Researcher: What surface does this nanobody cover?

Modeller: A patch of strand, loop and neighbouring helix on ribosomal RNA large subunit methyltransferase H from Bacteroidota, with hydrophobic side chains among charged ones. Every structure and outcome here is a computed prediction, with no laboratory measurement behind it.

Researcher: The target is: MKIILLLVGKTEFPWVRSGIELYEERLKHYVSYQRIEIQELKATSSLTRQQIKEREGDAIMKYLKPNDELILMDERGEEFTSERFASQIEKKSIHGTKNVVFAIGGAYGFSDDIYKRANEKISLSKMTFSHQMVRVIFLEQLYRAYTIIKGEPYHHK

The starting nanobody is: QVQLVESGGGSVQAGGSLRLSCAASGKTFQILLFGWFRQAPGKEREGVAALDTVIGDTYYADSVKGRFTVSLDNAKNTVYLQMNSLKPEDTALYYCAAVNDIPFDPLDPDNYDYWGQGTQVTVSA

This is the structural model for those sequences.
């Protein structure tokens, strides 16, 4: 099974980039993983927020295969414990899912076409985080999920 | 950090062919898009071709479609620009570029973070 983290917008801050790279390096020992960053469009007099969402949605669609499982990071999504999140990831692997795509949207959210395509929506917390911070938090939770799946105590060895 | 080194430039008569190479080194696994750009004397740098490393899509300026082909050798971390049916208007300094995100316009030089030093292509009538 391959996991794809699909992000709308660049990773802007050096400390966020370092945090992402830390957990990505750990993840490579557990699962085939890739990060795809799509450039974010800015609202102008010639581009509305809705038009930006639609163009970002079209760009996201280019990286999705018909049988990929698309999971949106969305405030209205289901909240999971770390153990339940690990269980859901393991279940997809056992059932032969080839690609699981986790998407974090741009500043204006996802288009209607992306919501229609999505298989699931998840939320990390009822609290609001910046889209930059969410990238690091999600990757730490994904790493934690794999340590639970493998029964590893921790590690810091 | 990524370094790019172009090679394969030179002089050729109109109708001829050249193959440009761009060797990438450093954190090359993070590169999502390669681009080829050119700058003729007194003109702005313009997009020629680009290659998406994830889905394999290619993009071409209208002026080079059907004549130029961009390709990637992942084993060598080398991107190529095959230039056929060359015209005097193709005379320029050619640059390789790379970026770690997917822009909406792959042929816009402002969307690229890493640049080579360029290789000269001269096409005589």
């Amino acid at each position: 099974m391959k996991i794809i983290l699909l992000l709308v917008g660049k990773t802007e801050f050096p400390w966020v980039r370092s945090g992402i790279e830390l957990y990505e390096e750990r993840l490579k020992h557990y699962v085939s993983y890739q990060r795809i960053e799509i450039q974010e469009l800015k609202a102008t007099s010639s581009l509305t927020r809705q038009q930006i969402k639609e163009r970002e949605g079209d760009a996201i669609m280019k990286y999705l295969k018909p049988n990929d499982e698309l999971i949106l990071m969305d405030e209205r999504g289901e909240e999971f414990t770390s153990e339940r999140f690990a269980s859901q990831i393991e279940k997809k692997s056992i059932h032969g899912t080839k690609n699981v795509v986790f998407a974090i949207g741009g500043a204006y959210g996802f288009s209607d076409d992306i919501y229609k395509r999505a298989n699931e929506k998840i939320s990390l917390s009822k609290m609001t985080f910046s889209h930059q911070m969410v990238r690091v938090i999600f990757l730490e939770q994904l790493y934690r999920a794999y340590t639970i799946i493998k029964g590893e105590p921790y590690h810091h060895k | 950090q990524v370094q790019l080194v172009e090679s394969g430039g030179g002089s050729v008569q109109a109708g001829g062919s050249l193959r440009l190479s761009c060797a990438a080194s450093g954190k090359t696994f993070q590169i999502l898009l390669f681009g080829w750009f050119r700058q003729a004397p007194g003109k702005e740098r313009e997009g020629v071709a680009a290659l998406d490393t994830v889905i394999g899509d290619t993009y071409y300026a209208d002026s080079v479609k059907g004549r130029f082909t961009v390709s990637l050798d992942n084993a060598k971390n080398t991107v190529y620009l095959q230039m056929n049916s060359l015209k005097p208007e193709d005379t320029a300094l050619y640059y390789c570029a790379a970026v770690n995100d997917i822009p909406f316009d792959p042929l816009d030089p402002d969307n690229y973070d890493y640049w080579g030093q360029g290789t000269q292509v001269t096409v005589s009538a």

How do they meet?

Modeller: Numbering each chain sequentially, rather than by antibody convention, the binder's CDR1 puts Leu32 against target Ile36. In CDR2, Asp52, Val54 and Ile55 gather around target Tyr63. In CDR3, Asp101 meets target Lys10 and Glu37, Ile102 pairs backbone to backbone with target Glu37 and Gln39, and Phe104 lies among target Ile38, Gln39, Leu41, Arg55, Glu56 and Ala59.

Researcher: Do the binder mutations I55L and Y59K raise predicted binding?

Modeller: They don't; they lower it sharply. In the parent sequence, Ile55 rests against target Lys62 and Tyr63, and Tyr59 grazes that lysine. A second lysine might repel it, but the variant has no reliable pose to show this.

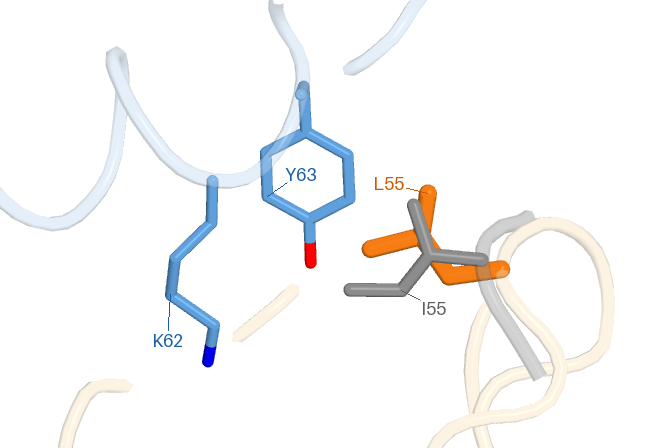
I55L overlaid on the parent pose near target Lys62 and Tyr63, with the old side chain gray, the new one orange and target residues blue. Each close-up shows one of several predicted models, with close polar atoms joined by dashes; some don't hold up in repeat predictions, and the text doesn't count them.

Researcher: Rank D57V with I102Q against the parent sequence: which is predicted to bind more strongly?

Modeller: The parent, by far. Binder Asp57 has no consistent contact, whereas Ile102 pairs with the target strand and touches target Tyr63. Polar glutamine may suit that position poorly, though the variant cannot be placed with confidence.

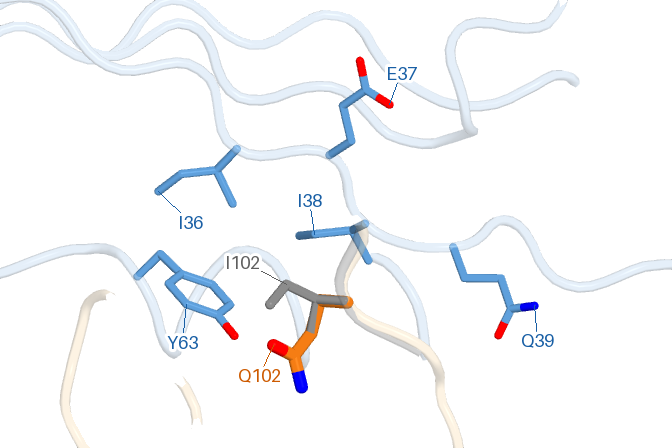
I102Q overlaid on the parent pose near target Glu37, Gln39 and Tyr63.

Researcher: Is I55F with F104G bad news for binding?

Modeller: Yes, predicted binding suffers badly, and no dependable pose emerges. Glycine removes the binder ring that reaches from target Ile38 to the helix, while phenylalanine adds bulk beside target Lys62 and Tyr63. Either could be responsible.

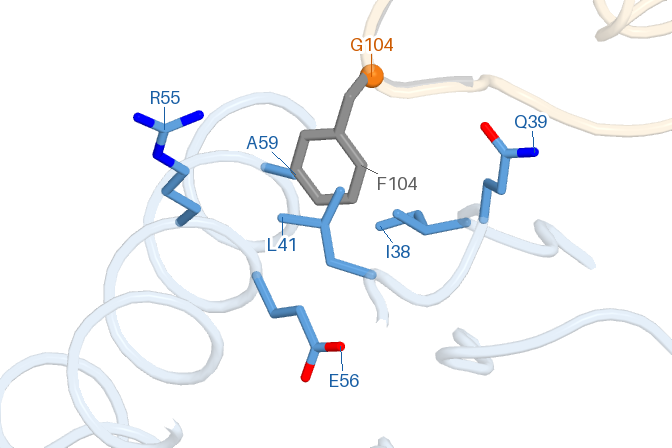
F104G overlaid on the parent pose near target Ile38, Leu41, Arg55 and Ala59.

Researcher: Does I102Y with P103V weaken or strengthen the grip?

Modeller: It strengthens the predicted grip, and this variant becomes the parent sequence. Binder Tyr102 keeps the backbone hydrogen bonds and the contact with target Tyr63, adding target Ile38, Ala59 and Lys62. Binder Val103 settles against target Gln39, which proline only brushes. Fuller packing probably outweighs binder Val54 losing target Ile36, though neither mutation can be credited alone.

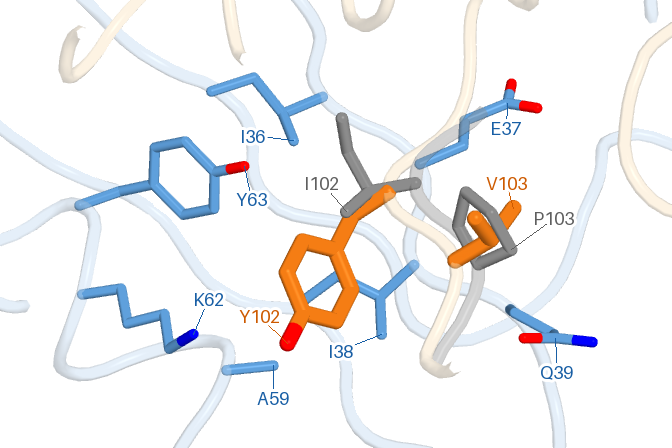
I102Y and P103V beside target Ile38, Gln39, Ala59, Lys62 and Tyr63.

Researcher: True or false: L32F with D101Y changes binding very little.

Modeller: False; predicted binding improves, and both carry forward. Binder Phe32 touches target Ile36 and Tyr63, as leucine does in the parent. Binder Tyr101 gives up aspartate's salt bridge to target Lys10 but lies against target Lys10, Glu37 and now Gln39. It also removes a negative charge beside Glu37, which plausibly relieves repulsion.

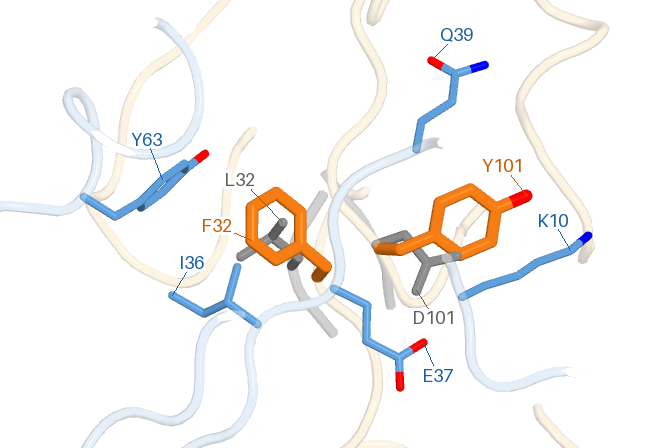
D101Y and L32F beside target Lys10, Ile36, Glu37, Gln39 and Tyr63.

Researcher: What would you anticipate from V54P with V103E?

Modeller: A steep decline in predicted binding. The parent's Val54 touches target Tyr63, and its Val103 touches target Gln39. Proline might distort CDR2, and glutamate brings charge toward a stretch already carrying target Glu37. Without a trustworthy pose, both remain guesses.

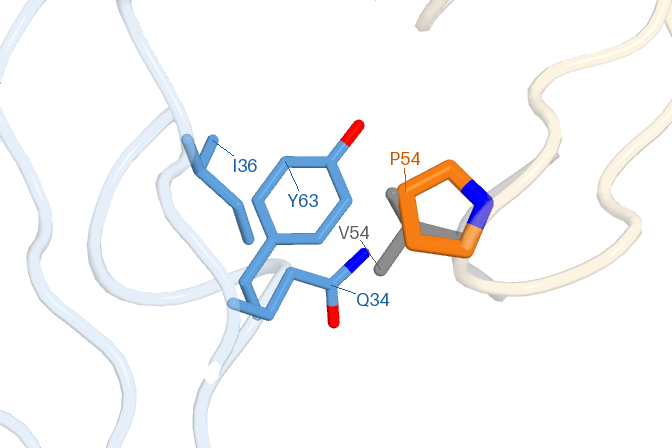
V54P overlaid on the parent pose near target Gln34, Ile36 and Tyr63.

Researcher: Say whether Y102W with F104Y raises binding.

Modeller: It doesn't; predicted binding falls. Binder Trp102 keeps tyrosine's contacts and adds a hydrogen bond to target Tyr63, but binder Tyr104 lacks phenylalanine's contacts with target Ile38, Glu56 and Ala59. Binder Asp52 also stops packing against target Tyr63. Two enlarged rings may fit poorly together, so this does not judge either separately.

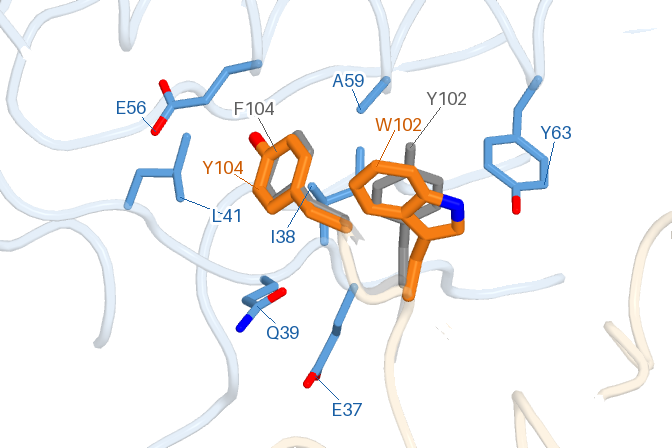
Y102W and F104Y beside target Ile38, Gln39, Glu56, Ala59 and Tyr63.

Researcher: Which is expected to bind more strongly, Y101L with F104L or the parent sequence?

Modeller: The parent, by a wide margin. Binder Leu101 reaches the same target residues as tyrosine. Binder Leu104 keeps a backbone hydrogen bond to target Gln39, but its packing shrinks to target Leu41, suggesting that leucine cannot replace the broad ring. The salt bridge from binder Lys27 to target Glu21 also disappears.

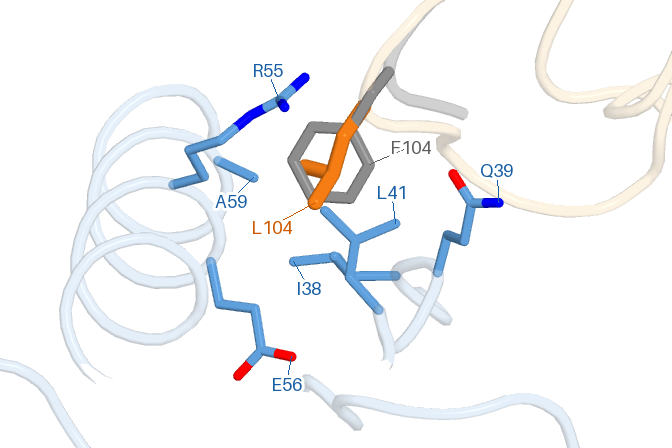
F104L beside target Ile38, Gln39, Leu41, Arg55, Glu56 and Ala59.

Researcher: Does I55L with Y102I spell trouble?

Modeller: Yes, predicted binding suffers. Binder Leu55 still meets target Lys62 and Tyr63. Binder Ile102 preserves the backbone pairing but trades target Ala59 for Ile36. Reduced reach toward the helix may be the cost, although the leucine could contribute.

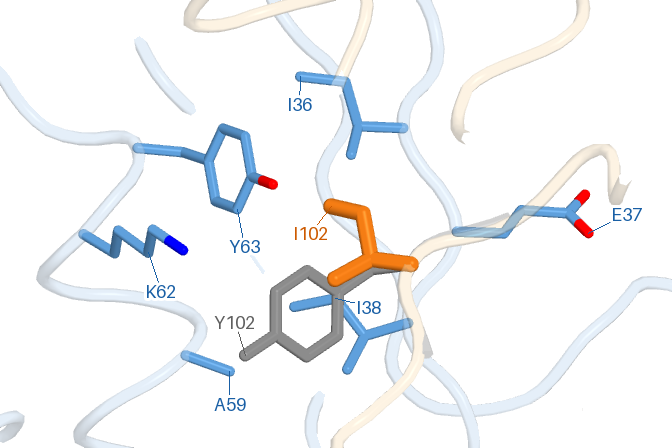
Y102I beside target Ile36, Ile38, Ala59 and Tyr63.

Researcher: Would F32W with V103N loosen or tighten the hold?

Modeller: The predicted hold loosens greatly, leaving no convincing pose. Tryptophan may be too bulky where binder Phe32 meets target Ile36 and Tyr63, and asparagine may replace valine's packing against target Gln39 poorly.

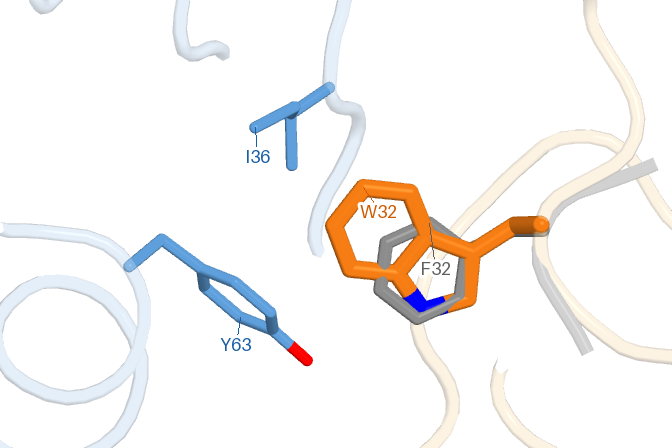
F32W beside target Ile36 and Tyr63.

Researcher: True or false: D52V with V54N makes little difference.

Modeller: False; modelled binding deteriorates. Binder Val52 loses aspartate's hydrogen bond and packing with target Tyr63, while binder Asn54 leaves that ring and only skims target Gln34. Unchanged binder Ile55 loses target Lys62 and Tyr63 too, suggesting that these CDR2 contacts depend on one another.

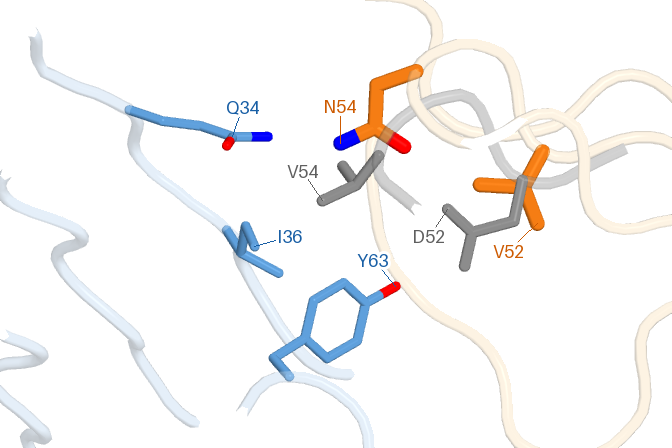
V54N and D52V beside target Gln34, Ile36 and Tyr63.

Researcher: What outcome would you expect for D52M with I55M?

Modeller: A decline in predicted binding. Binder Met52 hardly reaches target Lys62 and Tyr63 and lacks aspartate's hydrogen bond. Binder Met55 keeps target Tyr63 but loses Lys62, and binder Val54 loses its contact with that tyrosine. Flexible methionines seem to cradle the ring less well than the shorter originals.

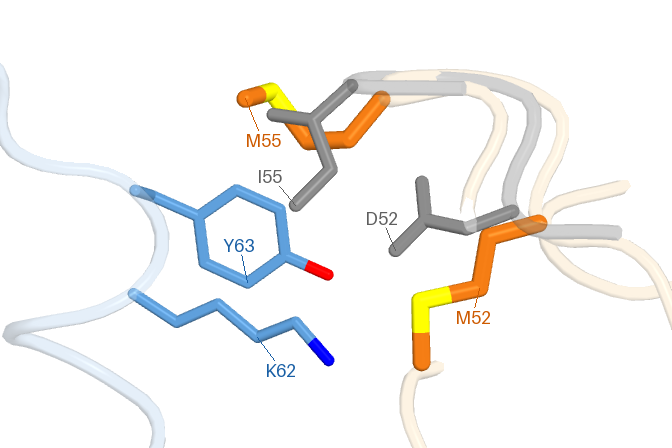
I55M and D52M beside target Lys62 and Tyr63.

Researcher: Does F32L with F104Y raise predicted binding?

Modeller: It does, and this becomes the parent sequence. Binder Tyr104 gives up target Ile38 but retains Gln39, Leu41, Arg55, Glu56 and Ala59, and gains a hydrogen bond to the backbone of target Gln39. It keeps more of the helix than it does alongside binder Trp102, so its fit seems to depend on its neighbours. Binder Tyr102 regains target Lys62, which loses its polar links to binder Asp57 and Tyr59. Restored binder Leu32 only grazes target Ile36 and Tyr63, suggesting that close packing there is dispensable.

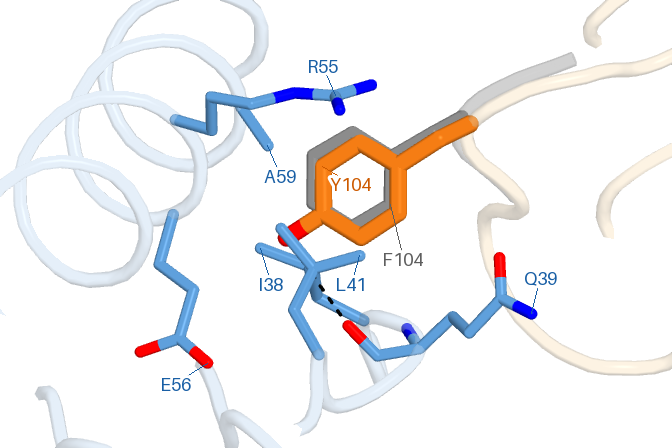
F104Y beside target Gln39, Leu41, Arg55, Glu56 and Ala59.

Researcher: How does Y102I with Y104V rank against the parent sequence?

Modeller: The parent is predicted to bind more strongly. Binder Ile102 loses target Ala59 and Lys62, and binder Val104 touches only target Gln39. Both still hydrogen-bond through their own backbones, so the likely loss is side-chain coverage of the helix.

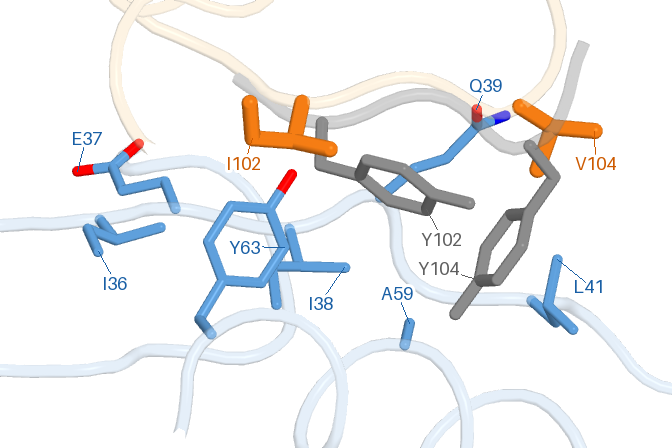
Y102I and Y104V beside target Ile38, Gln39, Leu41, Ala59 and Tyr63.

Researcher: Is V54Q with Y104L bad news?

Modeller: Yes, predicted binding suffers heavily. Binder Gln54 keeps target Tyr63 and adds a hydrogen bond to target Gln34, but binder Leu104 again packs against target Leu41 alone. The new bond apparently cannot compensate for the missing ring, though the glutamine may have costs of its own.

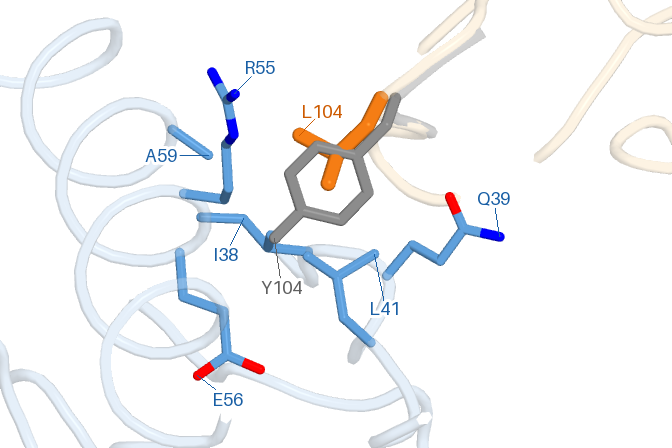
Y104L beside target Gln39, Leu41, Arg55, Glu56 and Ala59.

Researcher: Which design comes out best overall?

Modeller: The one carrying D101Y, I102Y, P103V and F104Y, with binder position 32 back at leucine. It is predicted to bind far better than the start, with a confidently modelled interface.

Its sequence is: QVQLVESGGGSVQAGGSLRLSCAASGKTFQILLFGWFRQAPGKEREGVAALDTVIGDTYYADSVKGRFTVSLDNAKNTVYLQMNSLKPEDTALYYCAAVNYYVYDPLDPDNYDYWGQGTQVTVSA

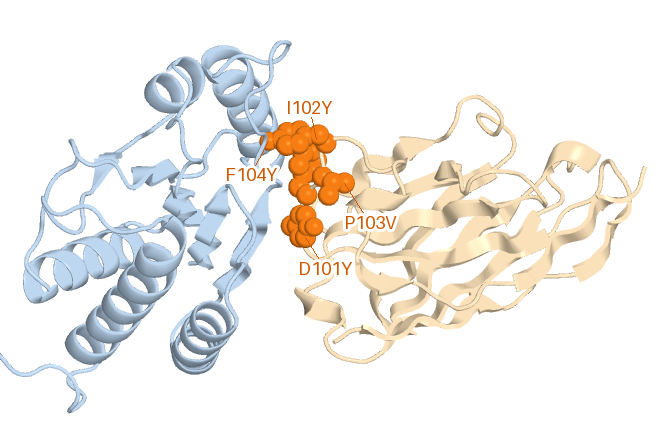
The whole final complex, with the target pale blue, the binder pale orange and side chains that differ from the start as orange spheres.

Researcher: What does this target want from a binder?

Modeller: The predictions favor a CDR3 that pairs its backbone with target Glu37 and Gln39 and extends aromatic rings toward the helix. That means tyrosine at binder position 102, reaching target Ala59 and Tyr63, and tyrosine or phenylalanine at 104, spanning target Leu41, Arg55, Glu56 and Ala59. Alongside, they favor uncharged binder Tyr101 by target Lys10 and Glu37, and binder Val103 against target Gln39. In CDR2, they favor keeping Asp52 hydrogen-bonded to target Tyr63, with the binder's compact, hydrophobic Val54 and Ile55 around it.

They disfavor variants with non-aromatic residues at binder 104, isoleucine, glutamine or tryptophan rather than tyrosine at 102, polar residues at 103, or a disturbed CDR2 cluster. Because the mutations all come in pairs, each single-position preference remains an inference.